Fitting a minibinder to a DjlA N-terminal domain

The surface this binder covered was mostly helical, a stretch of methionines, isoleucines, alanines and tyrosines bordered by polar and charged side chains. It belongs to a co-chaperone DjlA N-terminal domain-containing protein from Campylobacterales. All structures and binding outcomes here were computed, and none has experimental support.

The target: MGFFDKFSSNTELTPAIALATSMIYMMASDGEIDDEEMNYLAVKLYAIGDAEELMSLSQKYSKKQDLKAFQKEANEKLTEDQKFTILANLIDILLADGDADEEEQNLFYSFVEAFGISEDDIQVYIDIISVKNDLASFVE

The starting binder, 80 residues long: QSSNLSPAEREELERLRTRLLYQVAANMIKLIAAEQKYEEAIEAGDEESAEELKEAIEEYDAEIDSLLEQLAAVRAALAQ

Predicted structure:
Amino acid sequence: MGFFDKFSSNTELTPAIALATSMIYMMASDGEIDDEEMNYLAVKLYAIGDAEELMSLSQKYSKKQDLKAFQKEANEKLTEDQKFTILANLIDILLADGDADEEEQNLFYSFVEAFGISEDDIQVYIDIISVKNDLASFVE
Amino acid sequence: QSSNLSPAEREELERLRTRLLYQVAANMIKLIAAEQKYEEAIEAGDEESAEELKEAIEEYDAEIDSLLEQLAAVRAALAQ
Repeated sequence: MGFFDKFSSNTELTPAIALATSMIYMMASDGEIDDEEMNYLAVKLYAIGDAEELMSLSQKYSKKQDLKAFQKEANEKLTEDQKFTILANLIDILLADGDADEEEQNLFYSFVEAFGISEDDIQVYIDIISVKNDLASFVE
Repeated sequence: QSSNLSPAEREELERLRTRLLYQVAANMIKLIAAEQKYEEAIEAGDEESAEELKEAIEEYDAEIDSLLEQLAAVRAALAQ
């Protein structure tokens, strides 16, 4: 049997695993890992469930499904509201550096495309999150 | 299910749990990046890179498993 045997066992993709796995993919494309990004992930996972269990389940899921297979299954199993919530969290990661590179942008828009969401619709979320994150005038 | 931990001991274990979770997250991010690069190397026919990435993937995967075992032990201690 091959390294990734899709037919022998299957971790069920839940909305929580989909959020965790999507965020990890975006953080992995960043190339650099810092405490701020890890804390952001941890806070979200603690908010939705057992963070340690979700990390273990995401590890197991990613060994069996590549990015394209994951995105397709997530599109099939998630509600539209859940897809937008995931994309909103990915926008936070995308904008955190201030200088998202082409690879990171391409990954983000591959999620948008896989979820069947128009660039016009997602642009509304990008604009709102940009306003939410604009803290420069509050700095002392 | 009373706990034998002092408040200070409990706080120390909670900090350890947080540090271990951060180490899991860091290794997960590296694992996912390596898996994507492995797929690219296979598609490109770059056997040397694919071999190196496969080895890195195995190391990250083993480290995550080890960290999750340590987390399980810390969770058990906190539940006492």

The binder's first helix lay across target residues including I24, A28, M38 and M55, while its second ran along D50, E52, S56, Q59 and K63. Each trial edited the working design, meaning the best one so far.

Trial 1 was M28Y, and the predicted interaction gained a great deal of strength. In the first helix, methionine had rested against target I24, M55, S58 and Q59. Tyrosine kept those neighbours, reached S62, and hydrogen bonded to both serines and the backbone of S58. A ring tipped with a hydroxyl seems well suited to this partly greasy, partly polar site. Binder L21 and A25 also picked up target M55, although binder D65 lost its hydrogen bond to Q59. Y28 joined the working design.

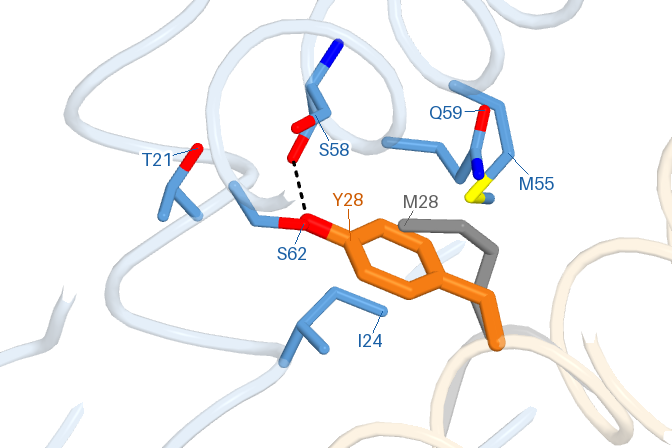
M28Y with the old side chain in gray, the new one in orange, and target T21, I24, M55, S58, Q59 and S62 in blue. Here and below, any dashes link polar atoms that lie close in one sampled model; some don't hold up in repeat predictions, and the text doesn't count them.

Trial 2 tried I29T, whose expected effect on affinity was detrimental. Isoleucine had nestled among target I24, M27, A28 and I33, and the smaller, more polar threonine let go of M27. Binder K30 gained a salt bridge to target E32, but packing was lost further along the helix, including binder A25 against target M38. The hydrophobic patch probably preferred the fuller side chain.

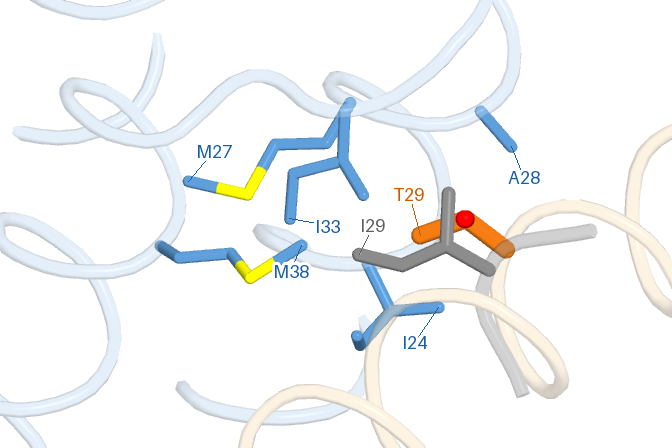
I29T beside target I24, M27, A28, I33 and M38.

Trial 3 made D61E in the second helix, and as far as predicted binding went, it was very harmful. Aspartate had formed a salt bridge with target K63. Glutamate offered the same charge with a longer reach, yet the variant could not be placed reliably on the target. Charge alone was apparently not enough.

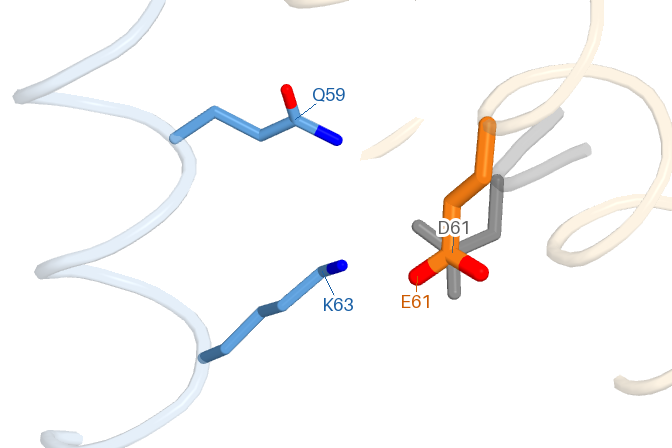
D61E with target Q59 and K63.

Trial 4 combined I29A and I64E, and the modelled interaction lost much of its strength. Alanine removed most of the side chain that had filled the patch around target M27, while glutamate put a charge where I64 had leaned on target Q59. No dependable pose emerged, and either edit could have been responsible.

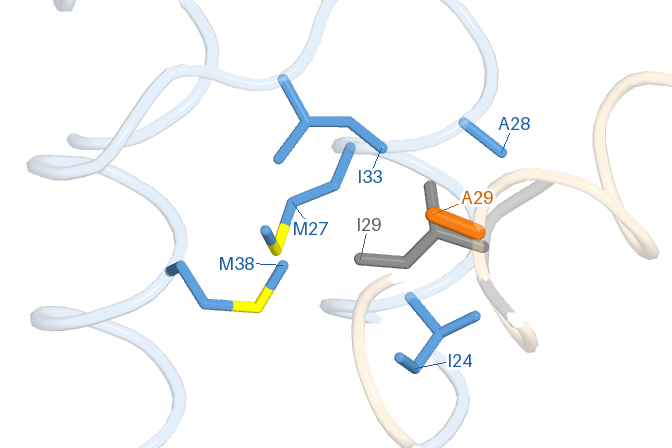
I29A, laid onto the earlier design's pose, near target I24, M27, A28, I33 and M38.

Trial 5, I32V, had an unfavourable effect on computed affinity. Isoleucine had covered target Y25 and A28 from the first helix. The shorter valine kept both and added I24, while a distant salt bridge between binder R17 and target E52 disappeared. The binder may have shifted, but the local contacts did not explain the decline.

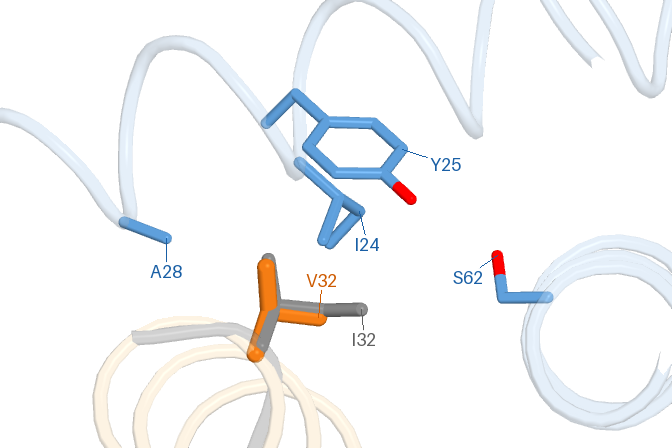
I32V among target I24, Y25, A28 and S62.

Trial 6 paired I29Y with D61Q, a strongly detrimental combination for predicted binding. Tyrosine brought a bulky ring to the hydrophobic patch, and glutamine removed the charge that had paired with target K63. The binding pose became uncertain, so neither crowding nor the missing charge could be singled out.

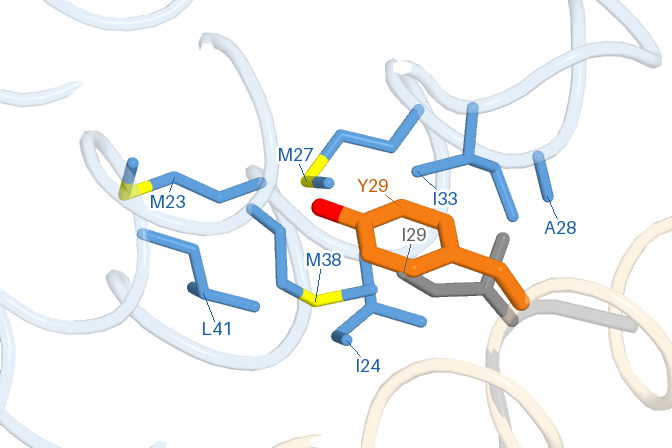
I29Y, laid onto the earlier design's pose, with target M23, I24, M27, A28, I33, M38 and L41.

In trial 7, the D61L variant was predicted to bind far more weakly than the working design. Leucine could not form the salt bridge to target K63 and only grazed Q59. Taken with the glutamate result, this suggested that the position needed both aspartate's charge and its short length.

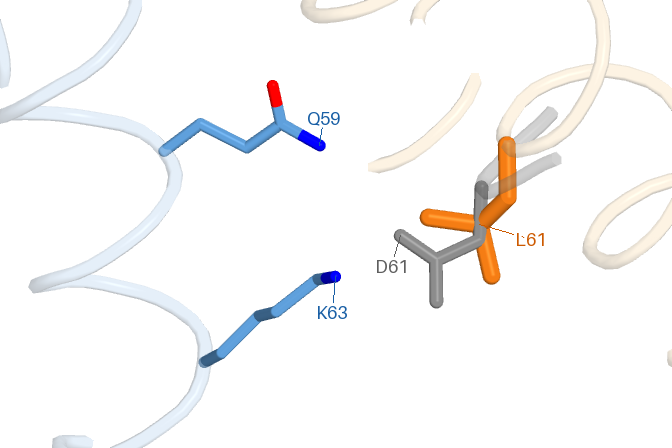
D61L next to target Q59 and K63.

Trial 8 introduced A26L, with a severe cost to expected affinity. Alanine had only brushed target I33 and M38, which might have looked like a gap to fill. With leucine, however, no trustworthy arrangement of the complex was found. The first helix probably ran too close to the target here to admit a large side chain.

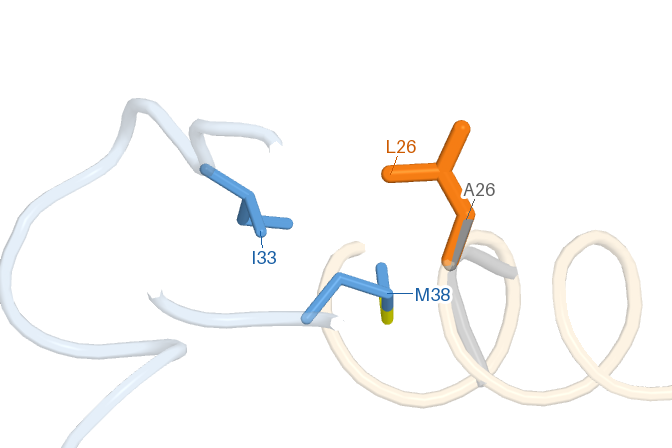
A26L, laid onto the earlier design's pose, facing target I33 and M38.

Trial 9 was L21I, which for modelled binding was highly detrimental. Leucine, in the first helix, had fitted against target Y46, A51, E52 and M55, whereas the isoleucine variant had no convincing pose. The two are equal in size, but isoleucine branches nearer the backbone, so shape was the likely problem.

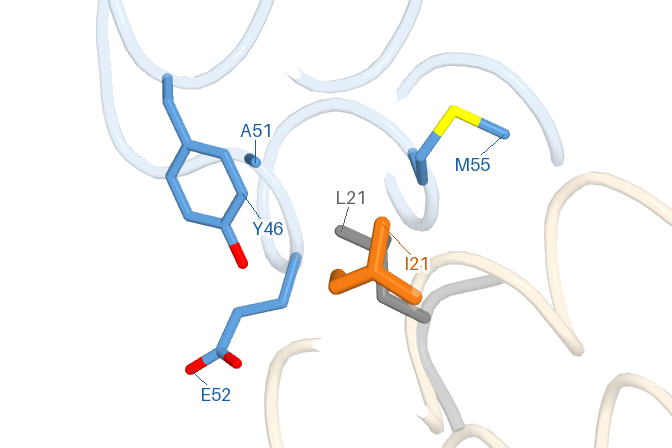
L21I with target Y46, A51, E52 and M55.

Trial 10 tested E40D, and the predicted interaction kept about the same strength. Glutamate, in the first helix, had sat near target E103, another negative charge. The shorter aspartate made no lasting contact with the target. That repulsion seemed to matter little, and the working design kept E40.

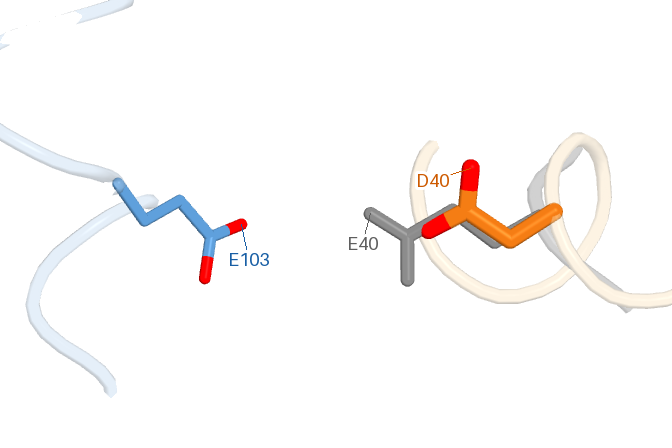
E40D and target E103.

Trial 11 brought A26G and A72L together, and their effect on expected affinity was beneficial. Where A26 had skimmed target I33 and M38, glycine just grazed M38. On the second helix, A72 had lacked a regular partner, and leucine reached target F3. Binder R75 meanwhile stopped packing against target E52. Extra clearance, the new hydrophobic contact or both could have helped, since neither edit was tried alone. Both were carried forward.

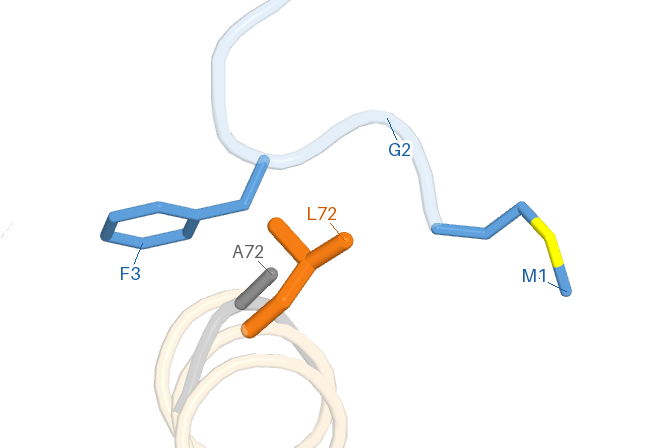
A72L near target M1, G2 and F3.

Trial 12 made A25I, which was favourable for predicted binding. Alanine had touched target M38 and M55, and isoleucine kept both while extending to L41 and A42. It appeared to fill hydrophobic space that alanine had left empty. Target M55 also exchanged its contact with binder L21 for one with V24. I25 entered the working design.

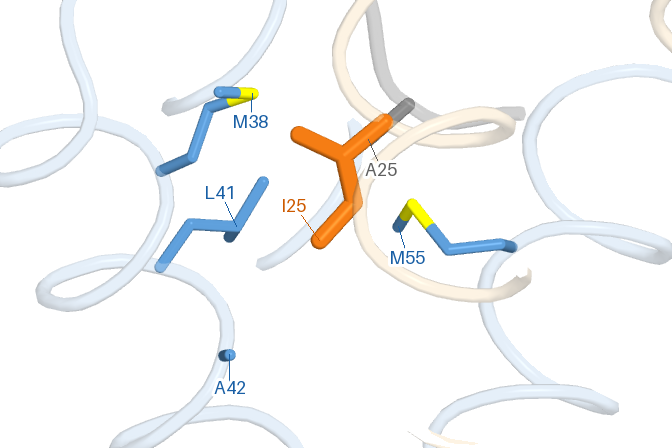
A25I among target M38, L41, A42 and M55.

With K30M in trial 13, the modelled interaction held roughly the strength of the working design. Lysine had lain against target I33, and methionine did the same. The contact probably relied on the hydrocarbon stretch that both provide, with little need for the charge. K30 stayed.

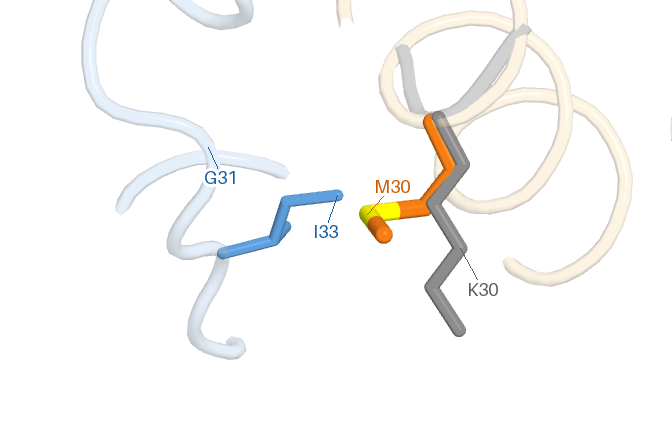
K30M beside target G31 and I33.

Trial 14 tried L71Y, and the computed effect on affinity was strongly negative. Leucine had rested on target E52 from the second helix. Tyrosine kept that contact and added a hydrogen bond to D50, but binder R75 lost its salt bridge to E52. The ring may have disturbed a charge pairing worth more than the new bond.

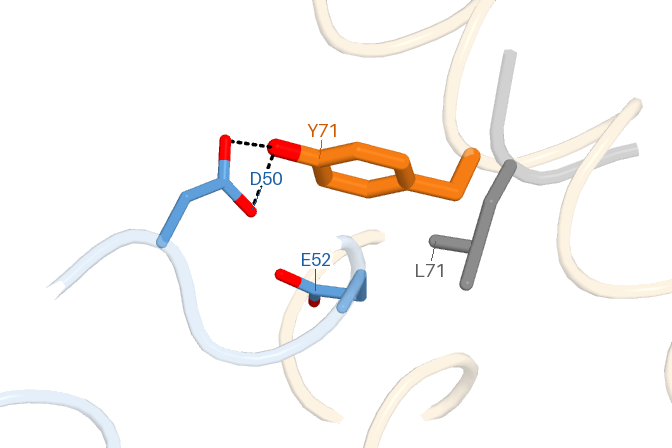
L71Y with target D50 and E52.

Trial 15 joined R17W with I32V, and predicted binding suffered badly. R17, in the first helix, had packed against target E52 and formed a salt bridge with it. The variant bound in a different pose, with W17 against target A28 and G31, while V32 left the I24, Y25 and A28 patch and scarcely reached Y46. Losing the charge pair may have encouraged the move, but valine had already fared worse alone, so the blame could not be divided.

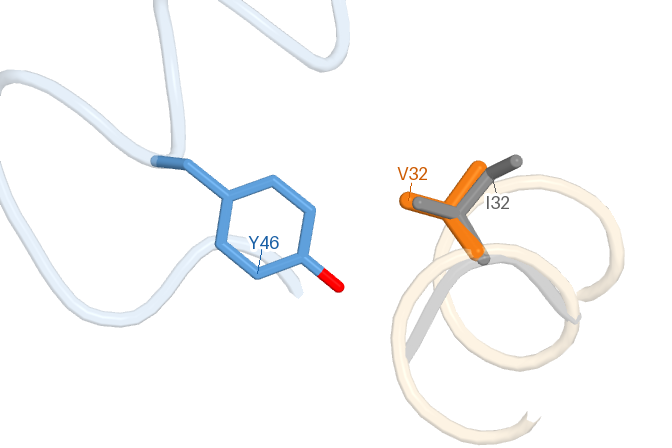
I32V near target Y46, with the old binder laid onto the new pose.

Trial 16 returned to L21I, now alongside I25, G26 and L72, and the variant lost predicted strength against the working design. Leucine had contacted target Y46, A51 and E52, but isoleucine retained only E52. The drop was smaller than in trial 9, and again pointed to leucine's shape as the better fit.

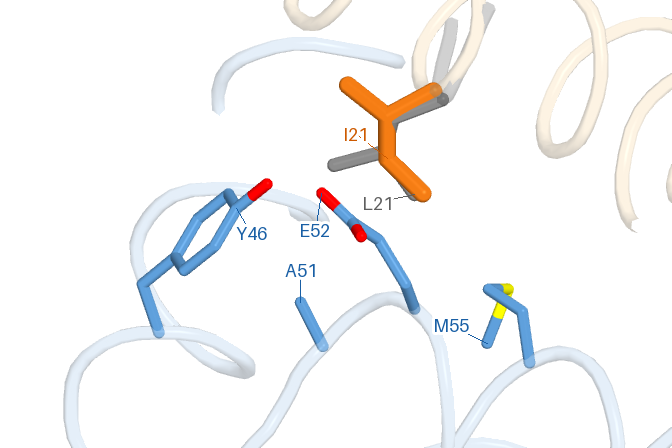
L21I shown with target Y46, A51, E52 and M55.

The best design overall came from trial 12 and carried A25I, A26G, M28Y and A72L. Its modelled interface was confident, and it was predicted to bind far better than the starting binder.

Its sequence: QSSNLSPAEREELERLRTRLLYQVIGNYIKLIAAEQKYEEAIEAGDEESAEELKEAIEEYDAEIDSLLEQLLAVRAALAQ

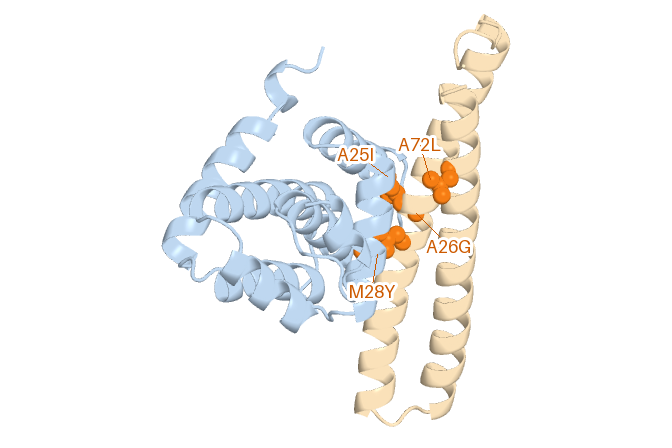
The whole final complex, with the target in pale blue, the binder in pale orange and the side chains that differ from the start as orange spheres.

For this target, the predictions favoured a first helix with closely fitted hydrophobic side chains: leucine at binder position 21 against target Y46 and A51, isoleucine at 25 between M38 and M55, and isoleucines at 29 and 32 over I24 and A28. The clearest gain came from tyrosine at 28, which combined packing with hydrogen bonds to target S58 and S62. Position 26 appeared to need a very small residue. Leucine at 72 was supported only together with G26, and its contact with target F3 was not a steady feature of the final model.

Around that core, the models favoured aspartate at binder position 61 opposite target K63, leucine at 71, and keeping the salt bridges from binder R17 to target E52 and from R75 to D50 and E52. Positions 30 and 40 tolerated the substitutions tried. The changes to avoid, on these predictions, were added bulk at 26 or 71, smaller side chains at 29 or 32, and even the conservative-looking swaps to isoleucine at 21 or glutamate at 61.